The target is an RNA-binding protein from Parenemella sanctibonifatiensis.

Target sequence: MDFAHDTQVALASAVALANEGQPDGLELSTVAQLQDWLDAEGYTGHRSRTRAELDEVLAFKTTLRAIWAAPSEEERVELVNAVLRDGPLVPQLVRHEGWEDWHLHPTSSDTPLPRRLAVEVALALVDLFRADGFDRLGWCGDPDCQMVFVDFTRNRSKKYCDTGLCANRAHQAAYRERHRDKTSN

Starting minibinder: MSPAEKIAELVQKFLKGELTEKDQEELKEQLKKYAEENGIELNDGYLYSAVVKVIADVAEETGNKELAELAQYDDHRVYEIYRIIKKK

The two are predicted to dock like this:
Amino acid sequence: MDFAHDTQVALASAVALANEGQPDGLELSTVAQLQDWLDAEGYTGHRSRTRAELDEVLAFKTTLRAIWAAPSEEERVELVNAVLRDGPLVPQLVRHEGWEDWHLHPTSSDTPLPRRLAVEVALALVDLFRADGFDRLGWCGDPDCQMVFVDFTRNRSKKYCDTGLCANRAHQAAYRERHRDKTSN
Amino acid sequence: MSPAEKIAELVQKFLKGELTEKDQEELKEQLKKYAEENGIELNDGYLYSAVVKVIADVAEETGNKELAELAQYDDHRVYEIYRIIKKK
């Protein structure tokens, strides 16, 4: 729990997972794709590398999307607390070979990967919510896009998902509206 | 009536605004039973996704397109069903 940097990393992983299956998003259709993604995100430790592990990660994706969709702060907290209650929470300080800093691992090393992932993401959401960041959980402003994001901008001004495509489409539409032909102006 | 057909019937009553409190208890019991029989996790952190999965599986099993559509979205009606199942 550092802390803002570790929280941002965990929330970036959460956003990628929540957007799995969306156009231009992460694809986790196979066990191999899950392993590649976990490697890219830096998840270490035991993995069963089974369809059941993949299915459980995708079940957590569904919970994440529900957290974005929940109609109130109280209901968002309720969903996060449900993940934390499942745990298991067995916090410990760990230092990996070759690393200088001690890190907090909220679960034991024998906790299945999907539960390790879910607890780490839930704790990052706790950090976000404690910093009055409920409104930083956003939905892309493009009406044809169902992607979610976390808004880390200083003035909470992010309107579109991280692909860049939806923001660019909106800017081009606004430009065309300002430059309609003479009869329209 | 199969457990899937019973769940579909109760969800359709919910969608019509006709689900009684007695029906809510039956829906909770039938959904939990279906999940257990089909290996769907019901732990607190998975409960919402379990509700979605049961609705989707029941929709496929019964050919019910209304339930299939319900299962596709982050829909407030699925959230309301989740609240019914979570209650007590």

Nothing here comes from a binding experiment: every structure and every effect is predicted.

The first round is G45A, and with this change the modelled complex appears more stable than that of the starting sequence. In a binder loop, G45 makes backbone hydrogen bonds to the target's T63 and D86, whereas alanine rests against D86. The pose shifts, and the salt bridge to target R65 passes from the binder's D74 to its D75. The added methyl group may help by stiffening the loop, though its effect is hard to separate from the shift. The variant becomes the parent sequence.

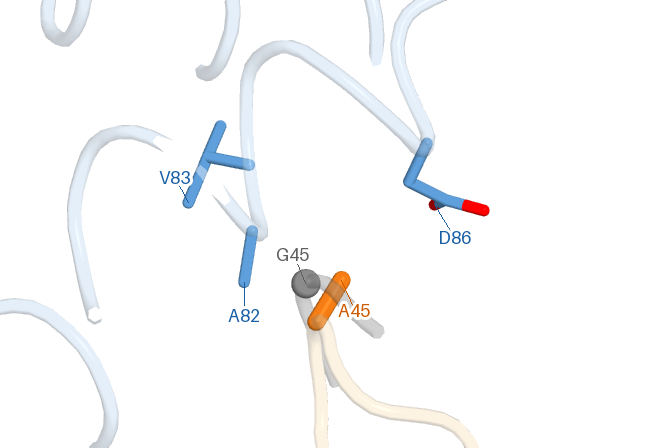
G45A near target A82, V83 and D86, with the old side chain in gray, the new one in orange and target residues in blue. In every panel, a dashed line is a polar contact in that particular model; the description keeps to bonds found in a majority of the models.

Once D75I, H76M, Y79V and R83K are in the sequence, predicted affinity is far lower. All four sit in the binder's fifth helix. In the parent sequence, D75 and R83 pair with the target's R65 and E75, H76 touches target A69 and W139, and Y79 covers a largely alanine-lined patch. The variant has no reliable pose, so no single change can be blamed, and the set is dropped.

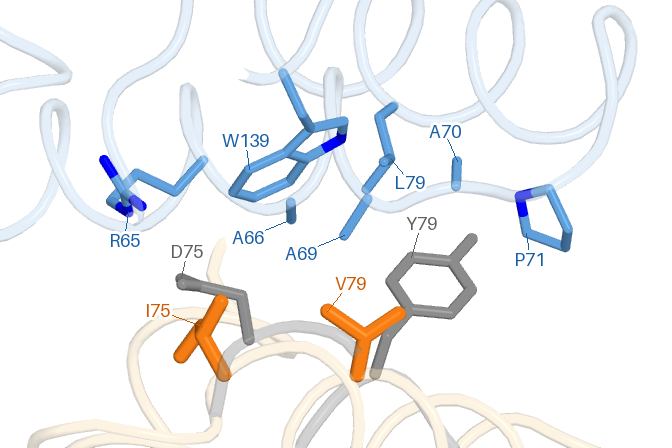
Y79V and D75I laid onto the earlier design's pose, near target R65, A66, A69, A70, P71, L79 and W139.

Next is D44E, which is predicted to bind tighter than the parent sequence. Aspartate at this loop position forms a salt bridge with target R85. Glutamate preserves the bridge and also lies against target A82, so its extra methylene probably adds packing without sacrificing the charge pair. E44 is carried forward.

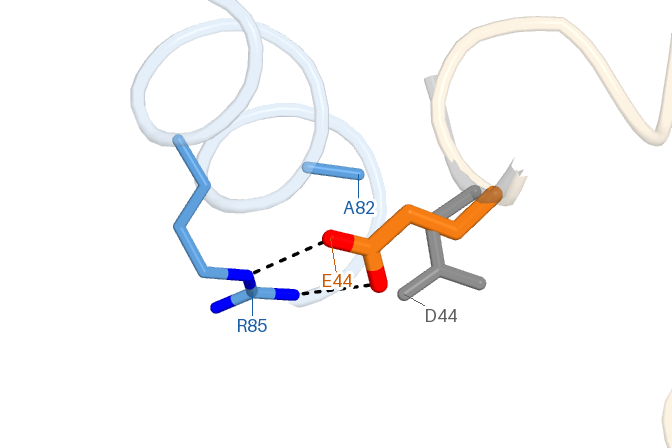
D44E beside target A82 and R85.

Predicted affinity after E44A stands far below that of the parent sequence, and the binder can no longer be placed with confidence. Alanine has no charge to offer target R85 and little reach toward A82. Together with the previous round, this suggests that the acidic side chain anchors the loop, and E44 stays.

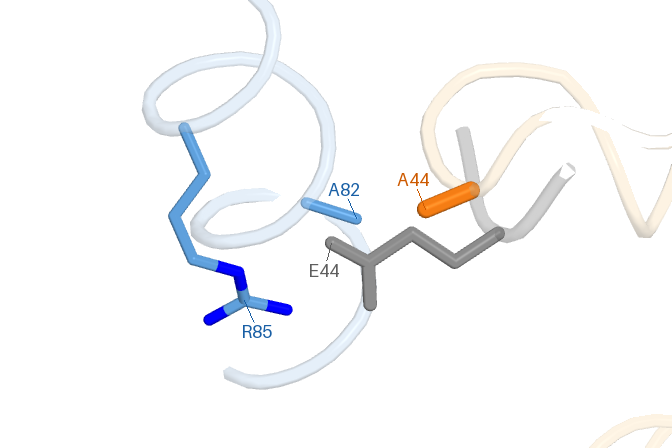
E44A beside target A82 and R85.

With R83N, modelled binding gets much worse. From the fifth helix, R83 touches target P71 and forms a salt bridge with target E75. Asparagine is short and neutral, so it cannot replace that charge pair, which may be why no dependable pose emerges. Arginine is retained.

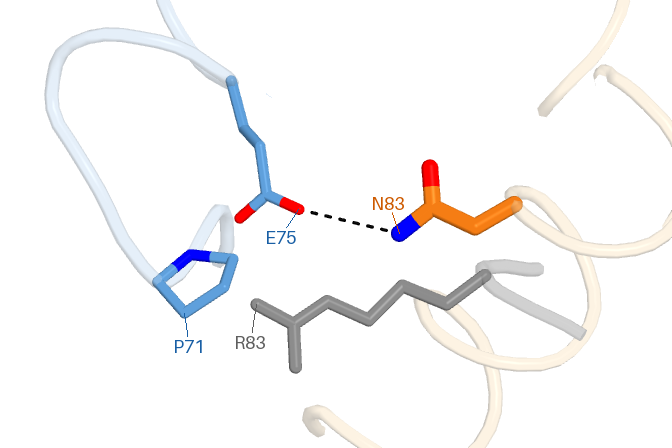
R83N near target P71 and E75.

D75V moves computed binding upward relative to the parent sequence. The binder's D75 lies against target R65 and W139 and pairs with the arginine's charge. Valine gives up that salt bridge but touches both residues and adds target A69. The likely lesson is that an alanine, a tryptophan ring and an arginine's hydrocarbon stem make a pocket better suited to a nonpolar group.

Elsewhere, the binder's N43 gains a hydrogen bond to target D86, its Y73 gains a backbone hydrogen bond to target Q146, and its Y46 leaves target E56 for F60. V75 joins the parent sequence.

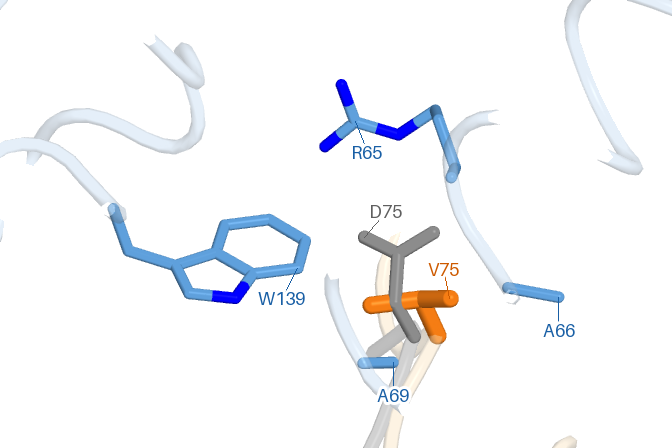
D75V among target R65, A66, A69 and W139.

Carrying Y46N, the modelled complex appears about as stable as the parent's. The loop tyrosine leans on target A59 and F60, while asparagine finds no lasting partner, and the bond from binder N43 to target D86 also disappears. These contacts seem to contribute little, but with nothing gained, Y46 remains.

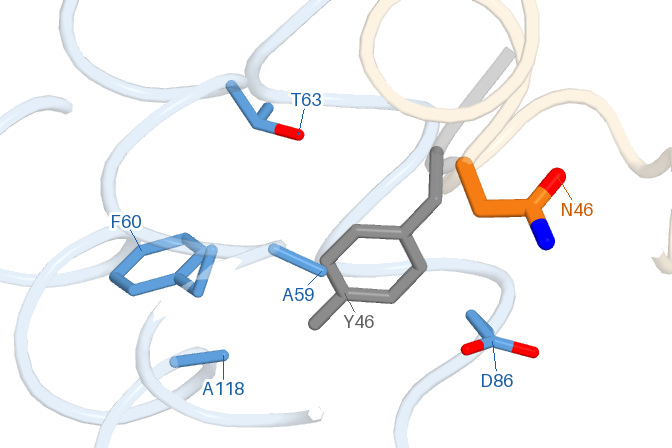
Y46N near target A59, F60, T63, D86 and A118.

When S49G, Y73F, V75D and K86E go in together, expected affinity falls steeply and the pose becomes uncertain. Glycine removes the third-helix side chain that meets target A59 and T62, while phenylalanine alters a residue that binds target Q146 through its backbone. V75D undoes an earlier gain, and K86E puts an acid where lysine pairs with target E78. Repulsion there is plausible but not isolated, and none of the four is kept.

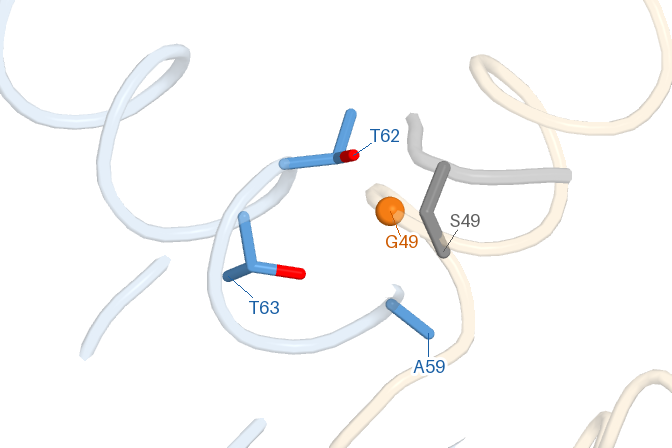
S49G near target A59, T62 and T63.

The variant with Y48F, S49P, Y73N and H76F is predicted to bind tighter than the parent sequence. Each new residue inherits its predecessor's partners. In the third helix, F48 meets target T62 and A66, and P49 meets target A59 and T62. N73, in the fourth helix, keeps the backbone bond to target Q146, and F76 sits against target A69 and W139. Meanwhile, the binder's Y46 returns to target E56, and its N43 lets go of target D86.

The changes at 48, 49 and 76 present less polar side chains to largely nonpolar surfaces, which could explain the gain. The credit belongs to the group, and all four are carried forward.

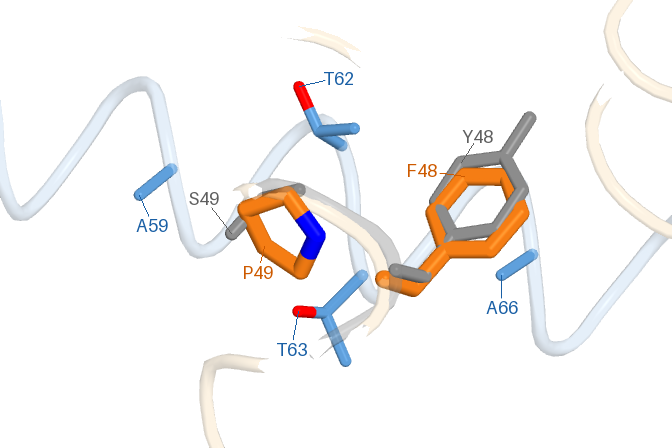
S49P and Y48F against target A59, T62, T63 and A66.

After P49V, V52I, Y79R and K86R, computed affinity stands well below that of the parent sequence, with no trustworthy pose. The first two reshape the binder's contact around target T62, and K86R preserves the charge facing target E78. Y79R puts a flexible cation in place of a ring that spans target A66, A70, P71 and L79 and hydrogen bonds to target E75. That looks the most disruptive, although this round cannot prove it. The parent sequence is unchanged.

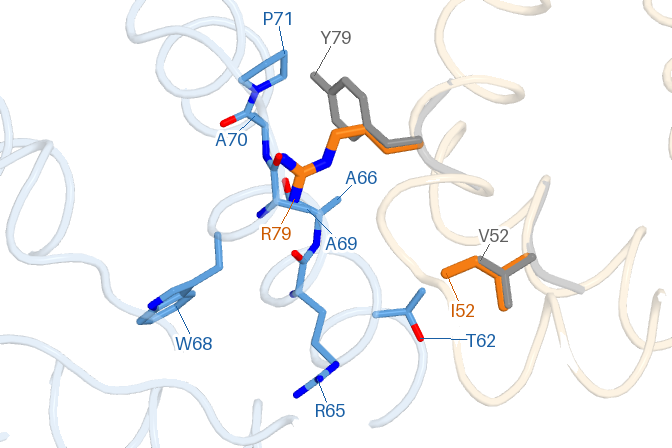
Y79R and V52I laid onto the earlier design's pose, near target T62, R65, A66, W68, A69, A70 and P71.

As for E44F, Y46W, N73T and K86W, predicted binding gets far worse, and the binder has no clear placement. Aromatic rings replace the charges that pair with target R85 and E78. Tryptophan at 46 lacks the hydroxyl of a tyrosine that now hydrogen bonds to target E56 and R115, and threonine alters the residue bonded to target Q146. Losing the acid at 44 fits the E44A result, but the other changes may contribute. The set is discarded.

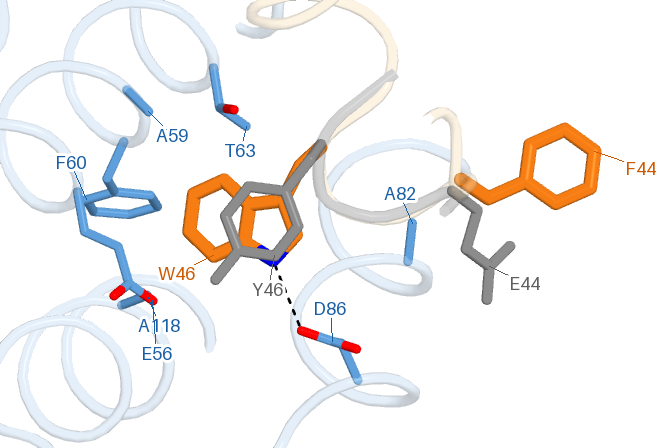
Y46W and E44F near target E56, A59, F60, T63, A82, D86 and A118.

Per the model, the binder change A59G moves binding neither up nor down to any real degree. This third-helix position has no persistent contact with the target as either alanine or glycine, which probably explains the indifference. Alanine stays.

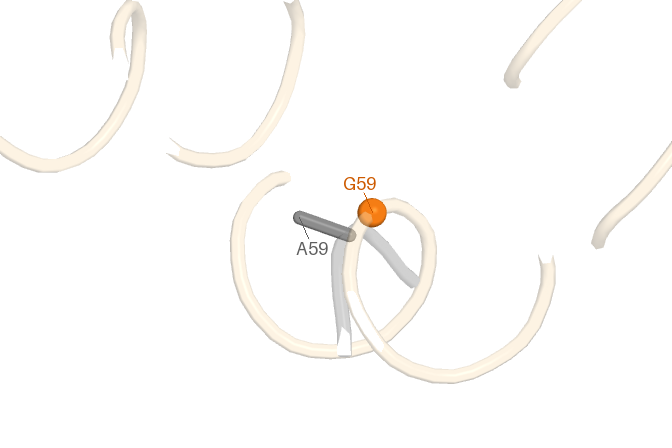
A59G in the binder, with no target residue close enough to be drawn.

With E29K, the predicted complex appears roughly as stable as the parent's. The change reverses a charge in the binder's second helix, but neither side chain steadily engages the target, so there is no charge pair to make or break there. It is not adopted.

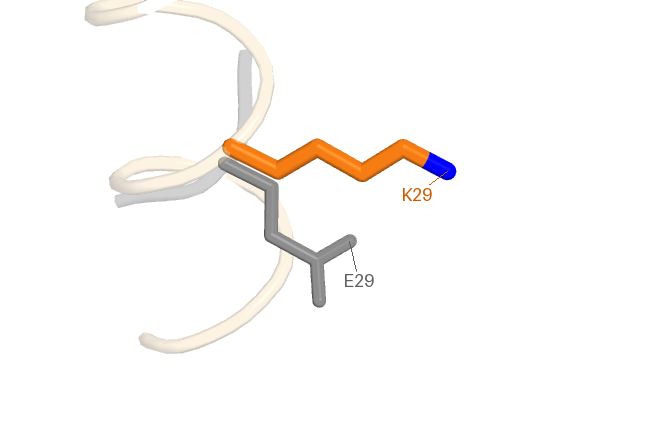
E29K in the binder, with no target residue near enough to show.

Once Y82L is in place, predicted affinity is much lower. The binder's Y82, in the fifth helix, rests on target L79. Leucine is also hydrophobic, yet the variant yields no convincing pose. The ring's reach or flat shape may matter, although this modest contact does not fully explain so large a loss. Y82 is kept.

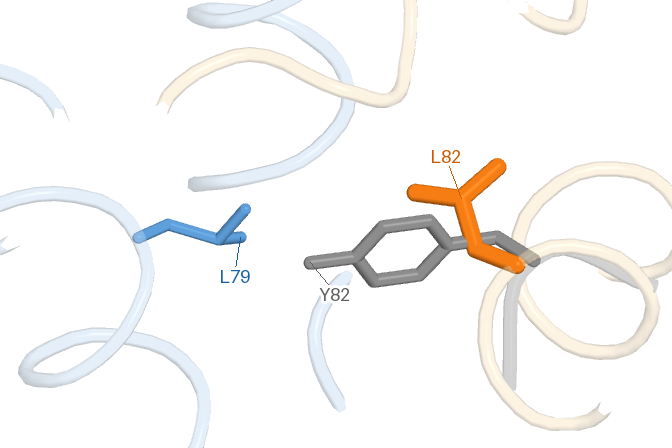
Y82L laid onto the earlier design's pose, beside target L79.

The F76L variant is expected to bind far more weakly than the parent sequence. Phenylalanine touches both A69 and W139 on the target, whereas leucine holds on to A69 alone. Histidine also reaches W139 in earlier designs, suggesting that this position needs a ring to meet the tryptophan. F76 remains.

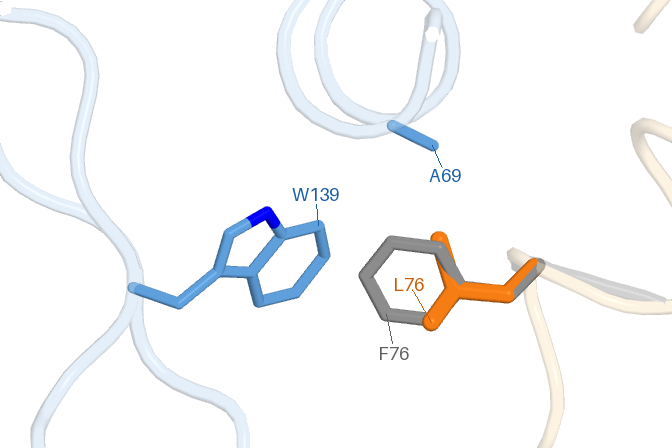
F76L beside target A69 and W139.

Modelled affinity after E44N, P49V, V52T and Y79F stands far below that of the parent sequence, and the pose is unresolved. Asparagine removes the charge facing target R85, valine and threonine alter the packing around target T62, and phenylalanine lacks the hydroxyl that likely bonds to target E75. Every neutral replacement tried at 44 accompanies a large loss, but the blame here cannot be divided. These changes are left out.

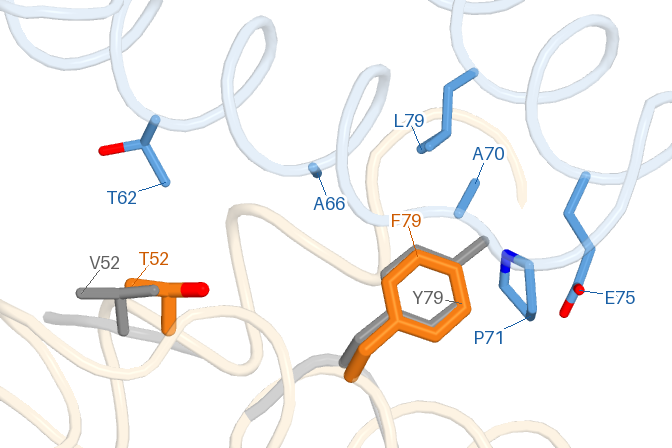
Y79F and V52T near target T62, A66, A70, P71, E75 and L79.

The best design is therefore the one from round nine, combining D44E, G45A, Y48F, S49P, Y73N, D75V and H76F. It is predicted to bind far better than the starting minibinder, with a confidently modelled interface.

Final sequence: MSPAEKIAELVQKFLKGELTEKDQEELKEQLKKYAEENGIELNEAYLFPAVVKVIADVAEETGNKELAELAQNDVFRVYEIYRIIKKK

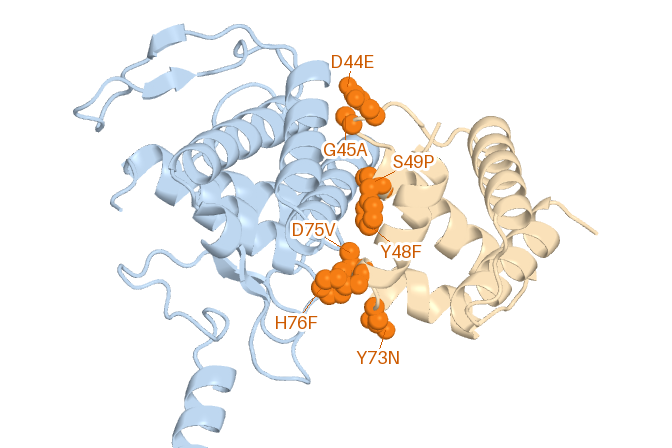
The whole final complex, with the target in pale blue, the binder in pale orange and side chains that differ from the start as orange spheres.

For this target, the predictions favor a mostly nonpolar contact surface flanked by matched charges. On the binder, that means valine at 75 and an aromatic ring at 76 against the target's A69 and W139, plus tyrosine at 82 against target L79. They also favor glutamate at 44 for target R85, alanine at 45 beside target D86, and arginine at 83 for target E75.

The binder's F48, P49 and V52 around target T62, its N73 at target Q146, its Y79 across the alanine patch and its K86 opposite target E78 belong to the favored design, though none is tested alone. Binder positions 29, 46 and 59 appear tolerant of the changes tried singly. The predictions argue against neutralizing 44 or 83, and against trading the rings at 76 or 82 for leucine.